# A nanobody against a KTSC domain

An arginine projects from a helical stretch of the KTSC domain-containing protein of the Rhizobium/Agrobacterium group, with an isoleucine and a glutamate on the preceding turns. This mix of charge and hydrophobic surface was the site for a 125-residue nanobody. All structures and binding effects described here came from a prediction model, and none from the laboratory.

Target sequence: METIAIKSRIIVAMQYDKAQQHLSLEFRNGERRLFAGVPRNVVMKMARATSPGEYYIANVRAQFTRIAT

Starting nanobody: EVQLLESGGGLVQPGGSLRLSCAASGRTSNIITLGWFRQAPGKGREFVATIFVRSGSAYYGDSVKGRFTISRDNSKNTAYLQMNSLRAEDTAVYYCAAIVYKDGGYDPFNEDDYWGQGTQVTVSS

Here is the predicted structure of the unmutated complex.
Amino acid sequence: METIAIKSRIIVAMQYDKAQQHLSLEFRNGERRLFAGVPRNVVMKMARATSPGEYYIANVRAQFTRIAT
Amino acid sequence: EVQLLESGGGLVQPGGSLRLSCAASGRTSNIITLGWFRQAPGKGREFVATIFVRSGSAYYGDSVKGRFTISRDNSKNTAYLQMNSLRAEDTAVYYCAAIVYKDGGYDPFNEDDYWGQGTQVTVSS
């Protein structure tokens, strides 16, 4: 599990499991969302985006399977 | 509570252009994004483009960057997808998609997805 630094108004923590391609996001309200099958380059693009929150909504939220937590 | 109506699909030659429209109706004040996904036969849905209605920020799938441009007209609650330099691999049903806030606030944890019925785009000689 790799912790990836992120500056975002709504996403406070980002962890990535390269072996399973699982992306874990913690949101400012304390909610966690876990996504399957996320390529590492997508994770890094989100972390580097001008707005990681907009990137998440546009490129991650609807494009990868959310795992129940 | 949001309905999406796509238009503008059709048959076009390789290298040609089409413009898709997606008109939203109903509780449109809660819309976060308008955009498109597409699905070719035997494939899963692929992200095409989306636009944030308040900021105007646009995001594109890698396969369409530089060829497609998404824009909006908030007075009509409508998004437009200008598709240029079309290729055979762009052939698909194009679905308009909206992400909306359920309760009228900007809360990314209380949102719903709405989908249009789709419009066929066929790129063929």
């Amino acid at each position: 599990m790799e912790t990836i630094a992120i500056k975002s108004r709504i996403i406070v923590a980002m962890q990535y499991d390269k072996a399973q391609q699982h992306l874990s996001l913690e949101f400012r309200n304390g909610e966690r969302r876990l996504f399957a099958g996320v390529p590492r380059n997508v994770v890094m693009k989100m972390a580097r985006a001008t707005s990681p929150g907009e990137y998440y909504i546009a490129n991650v939220r609807a494009q990868f399977t959310r795992i129940a937590t | 509570e949001v309905q999406l109506l796509e238009s503008g699909g059709g048959l076009v030659q390789p290298g040609g252009s089409l413009r898709l429209s997606c008109a939203a109706s109903g509780r449109t004040s809660n819309i976060i994004t308008l955009g498109w996904f597409r699905q070719a036969p035997g494939k899963g849905r692929e992200f095409v483009a989306t636009i944030f209605v308040r900021s105007g920020s646009a995001y594109y799938g890698d396969s369409v960057k530089g060829r497609f441009t998404i824009s909006r007209d908030n007075s009509k609650n409508t998004a437009y997808l200008q598709m240029n330099s079309l290729r055979a691999e762009d052939t698909a049903v194009y679905y308009c998609a909206a992400i909306v806030y359920k309760d009228g606030g900007y809360d990314p944890f209380n949102e719903d997805d709405y989908w249009g019925q789709g419009t066929q785009v066929t790129v063929s000689s």

Residues are numbered sequentially along each chain, without an antibody numbering scheme. At the start, the nanobody's CDR2 loop gathered around target E54, while CDR3 formed salt bridges with target R33 and R61. Each variant was built on the best design so far, called the reference, and compared with it. All substitutions were in the nanobody.

## The CDR3 edge near target F27

F109->Y scored level with the reference. The phenylalanine had rested against target F27 and N29. Tyrosine kept F27, exchanged N29 for I10 and made a backbone hydrogen bond to target R33, a rearrangement with no net gain.

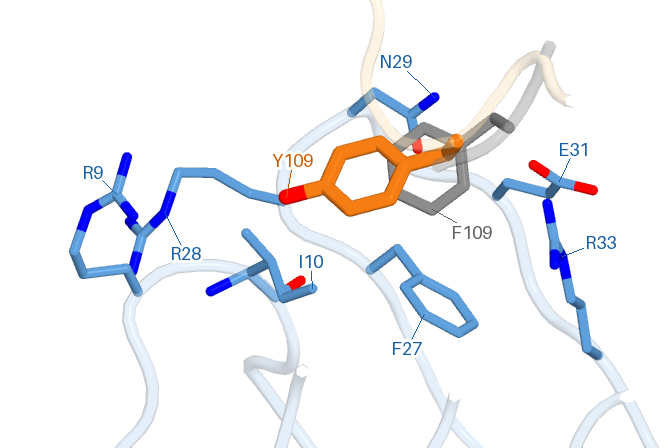
F109->Y near target I10, F27, N29 and R33, with the old side chain in gray, the new one in orange and target residues in blue. Only one of the repeated predictions is pictured each time, with dashes for its possible hydrogen bonds; the text goes by what most predictions agree on, which may be fewer bonds.

With F109->L, the modelled interface was essentially unchanged. Leucine kept both of the phenylalanine's partners and also bonded to target R33 through its backbone. This edge apparently did not require an aromatic ring, and F109 stayed.

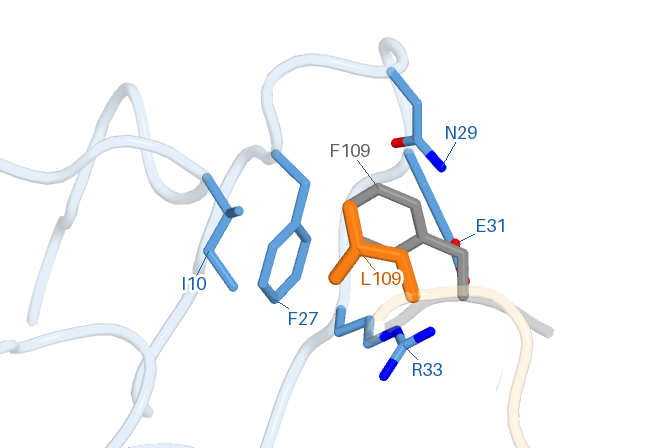
F109->L beside target F27, N29 and R33.

## The helical face from E54 to R61

F52->H with D113->E scored below the reference. F52 had covered target E54 and I57, and D113 had paired with target R61, but the variant could not be placed reliably. Either a more polar ring or a longer acid might have disturbed the fit.

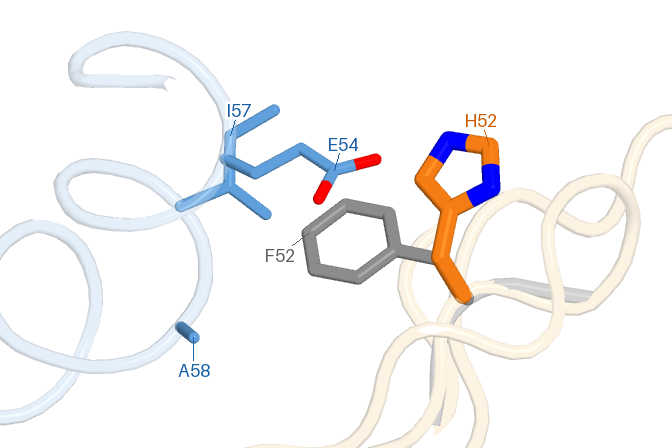
F52->H near target E54, I57 and A58, with the variant laid onto the earlier pose.

The modelled interface improved with I99->L and D112->K, and this variant became the reference. Isoleucine had touched only target R61, whereas leucine also reached target I57, plausibly because its branch sits farther from the backbone. Position 112 had no stable contact either way. The added hydrophobic packing was a tempting explanation, but the substitutions were not separated.

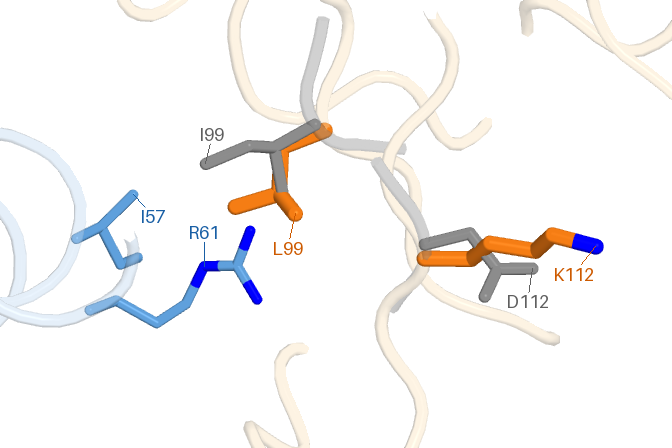
I99->L and D112->K, with target I57 and R61.

S55->T with E111->R scored far below the reference and yielded no dependable pose. S55 had hydrogen-bonded to target E54, while E111 had bridged target R33 and R61. Putting a positive charge between two arginines was the likelier problem, although the threonine may have contributed.

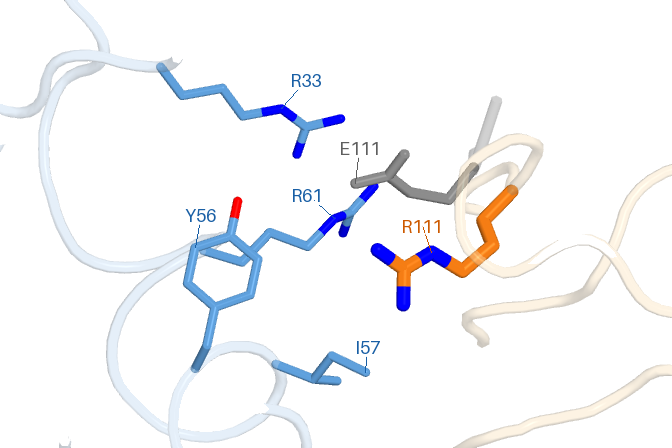
E111->R among target R33, Y56, I57 and R61.

On S57->D alone, the modelled interface deteriorated sharply. The serine had hydrogen-bonded to target E54, and with aspartate the docking became uncertain. Repulsion between two neighbouring carboxylates was a natural explanation.

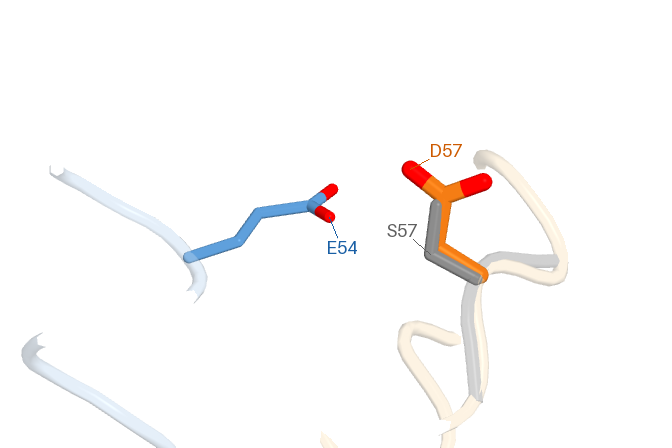
S57->D beside target E54, with the variant laid onto the earlier pose.

The combination of F52->R, S55->T, L99->K and P108->R also scored far below the reference, with no trustworthy pose. F52 and L99 had both leaned on target I57, S55 had bonded to target E54, and P108 had met target F27 and, through its backbone, R33. Three new positive charges in place of nonpolar groups probably suited this arginine-bearing surface poorly, though no single culprit could be identified.

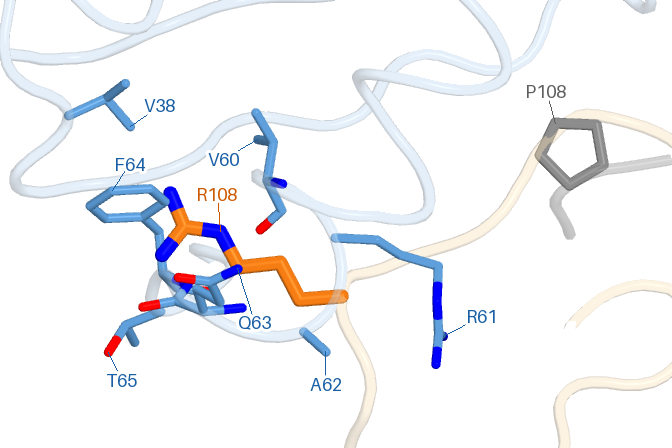
P108->R laid onto the earlier pose, near target V60, R61, A62 and Q63.

## CDR3 and the neighbouring CDR1

N110->D scored above the reference and replaced it. Neither asparagine nor aspartate held a lasting contact with the target, so the contacts did not explain the gain. Longer-range attraction to the target's arginines was one possibility.

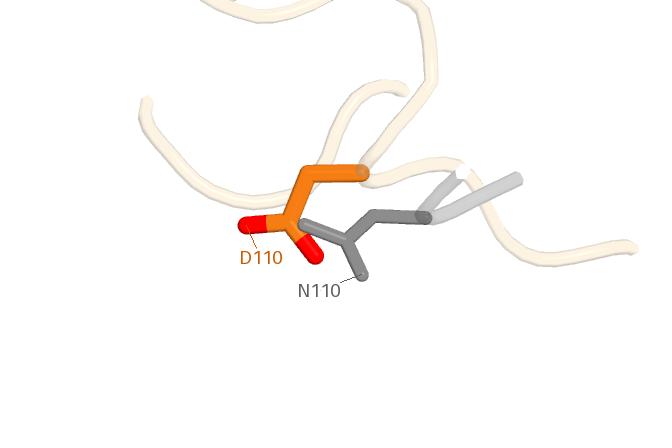
N110->D, with no target residue close enough to be drawn.

Next came L99->I with K112->D, and the modelled interface deteriorated greatly. This reversal of the earlier pair left position 99 touching target R61 but no longer I57, while D112 only grazed R61. A hydrogen bond from binder D107 to target N29 also disappeared. The result supported keeping L99 and K112, again without dividing the credit.

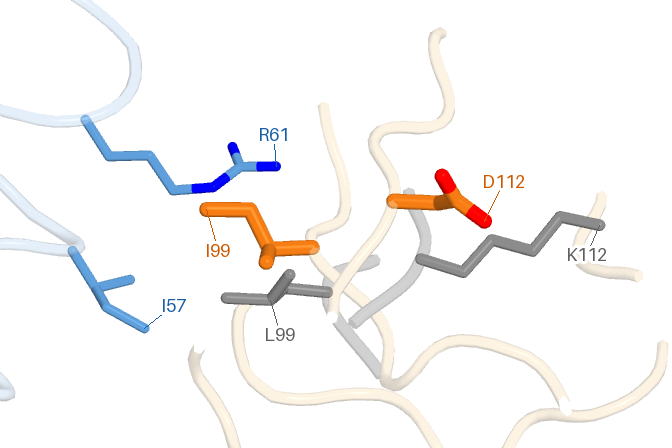
L99->I and K112->D, with target I57 and R61.

G105->R scored about the same as the reference and was not kept. Neither residue engaged the target consistently. The bond from binder D107 to target N29 vanished here too, suggesting that it was dispensable.

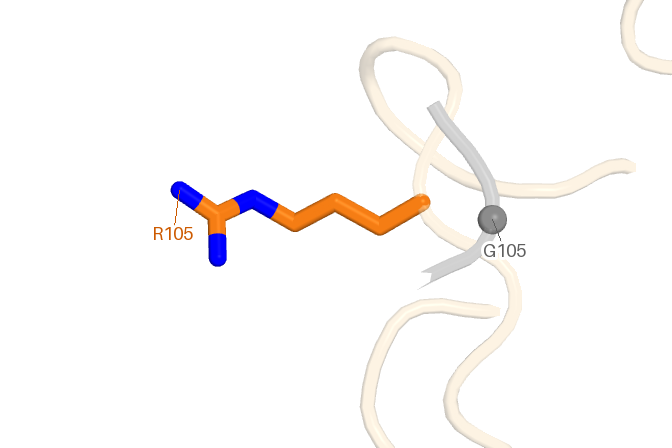
G105->R, with no target residue near enough to be shown.

In CDR1, T33->A scored far below the reference. Threonine had only brushed target I57, alanine made no persistent contact, and binder D107 again lost its bond. Such small changes did not account for so large a drop. The threonine may have helped to support the surrounding loops.

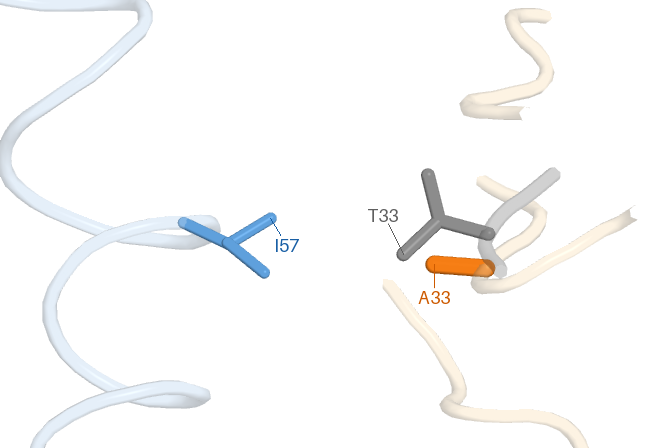
T33->A next to target I57.

## The contacts with target E54 and R61

The modelled interface deteriorated severely with S57->V. Valine cannot make serine's side-chain hydrogen bond, and it hardly reached target E54. Binder S55 lost its bond to E54 as well, and binder Y59 gave up its packing there while picking up target N59. A branched, nonpolar group seemed to unsettle the whole cluster around the glutamate.

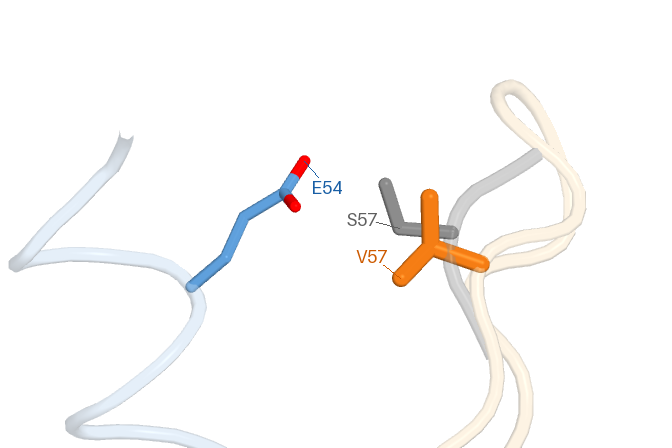
S57->V beside target E54.

D113->I scored far below the reference. It removed the acid that had formed a salt bridge with target R61, and no credible pose remained. As a lone substitution, it gave the clearest evidence that this charge pair mattered to the prediction.

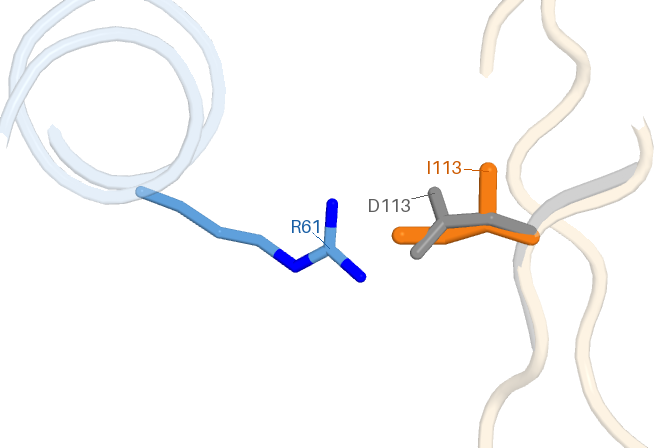
D113->I near target R61, with the variant laid onto the earlier pose.

With F52->I, S55->T, L99->I and Y106->F together, the modelled interface deteriorated heavily and the binder's placement was unresolved. F52 and L99 had shared target I57, S55 had bonded to target E54, and Y106 had made no regular contact. Three new side chains branching close to the backbone may have fitted the helix badly. Every variant containing S55->T fared poorly, but it was never tried alone.

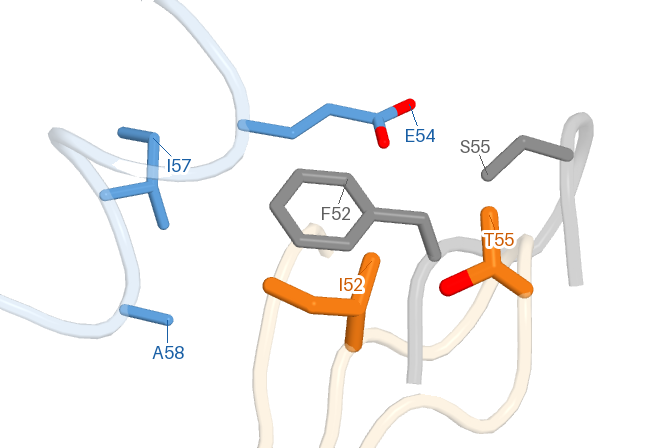
F52->I and S55->T, with target E54, I57 and A58.

I32->Y, S57->R, D103->G and P108->G together scored above the reference and were all carried forward. Binder R57 replaced the serine's hydrogen bond with a salt bridge to target E54. Elsewhere contacts thinned: position 32 lost its faint touch on target I57, G108 skimmed target R33 where proline had lain against I10, and binder D107 let go of target N29. Position 103 stayed out of steady contact. The salt bridge fitted the earlier results with aspartate and valine, but its contribution was not isolated.

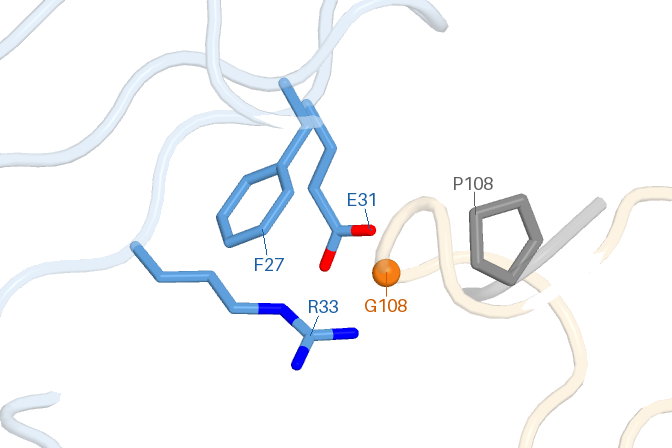
P108->G near target F27, E31 and R33, with the old binder laid onto the new pose.

Y59->F left the modelled interface about where it was, so tyrosine stayed. Phenylalanine gave up the hydrogen bond to target E54, kept the packing on E54 and A58, and added target Y55. The hydroxyl therefore appeared optional in this setting.

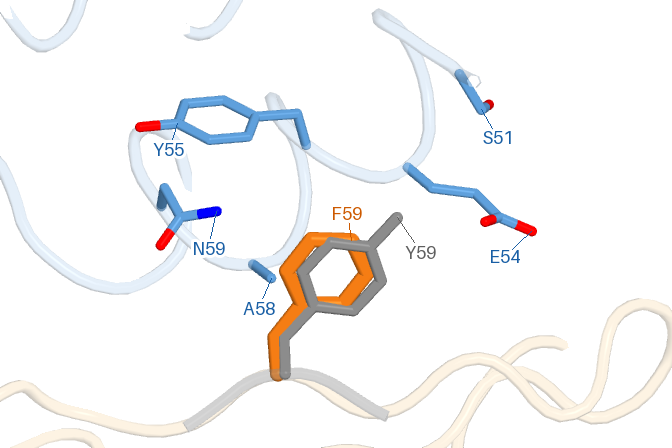
Y59->F against target E54, Y55 and A58.

## The whole interface

The best design carried I32->Y, S57->R, I99->L, D103->G, P108->G, N110->D and D112->K. It scored far above the starting nanobody, although its predicted interface was only moderately confident.

Final nanobody: EVQLLESGGGLVQPGGSLRLSCAASGRTSNIYTLGWFRQAPGKGREFVATIFVRSGRAYYGDSVKGRFTISRDNSKNTAYLQMNSLRAEDTAVYYCAALVYKGGGYDGFDEKDYWGQGTQVTVSS

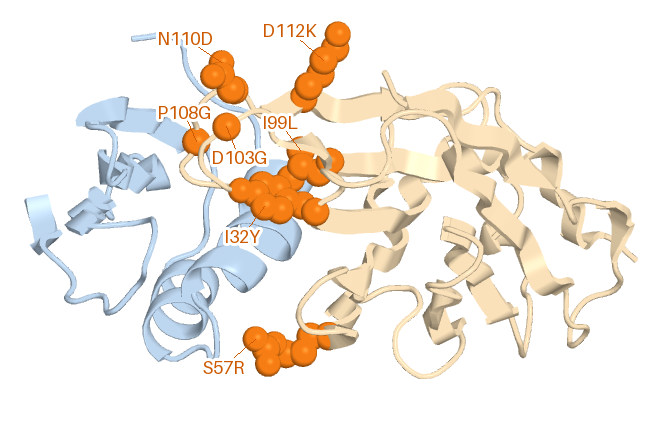
The final complex, with the target in pale blue, the binder in pale orange and side chains that differ from the start as orange spheres.

The predictions favored a binder that answered both charges on the helix. Target R61 called for acids: D113, and probably E111, which also paired with target R33. Target E54 was best met by hydrogen-bond donors or a positive charge, with serine at binder position 55 and serine or arginine at 57.

Between those charges, the favored designs covered target I57 with hydrophobic F52 and L99 and laid an aromatic residue at binder position 59 against target A58. Framework F37 and F47 rested on the target's A62 and Q63 region but were never varied. The predictions also favored keeping T33 and D110, and K112 as part of its pair with L99, for reasons the contacts left open.

Binder position 109 accepted phenylalanine, tyrosine or leucine, and 105 tolerated arginine. The changes to avoid, by these predictions, were aspartate or valine at 57, alanine at 33, a hydrophobic residue in place of D113 and, on less direct evidence, positive charge facing the target's arginines.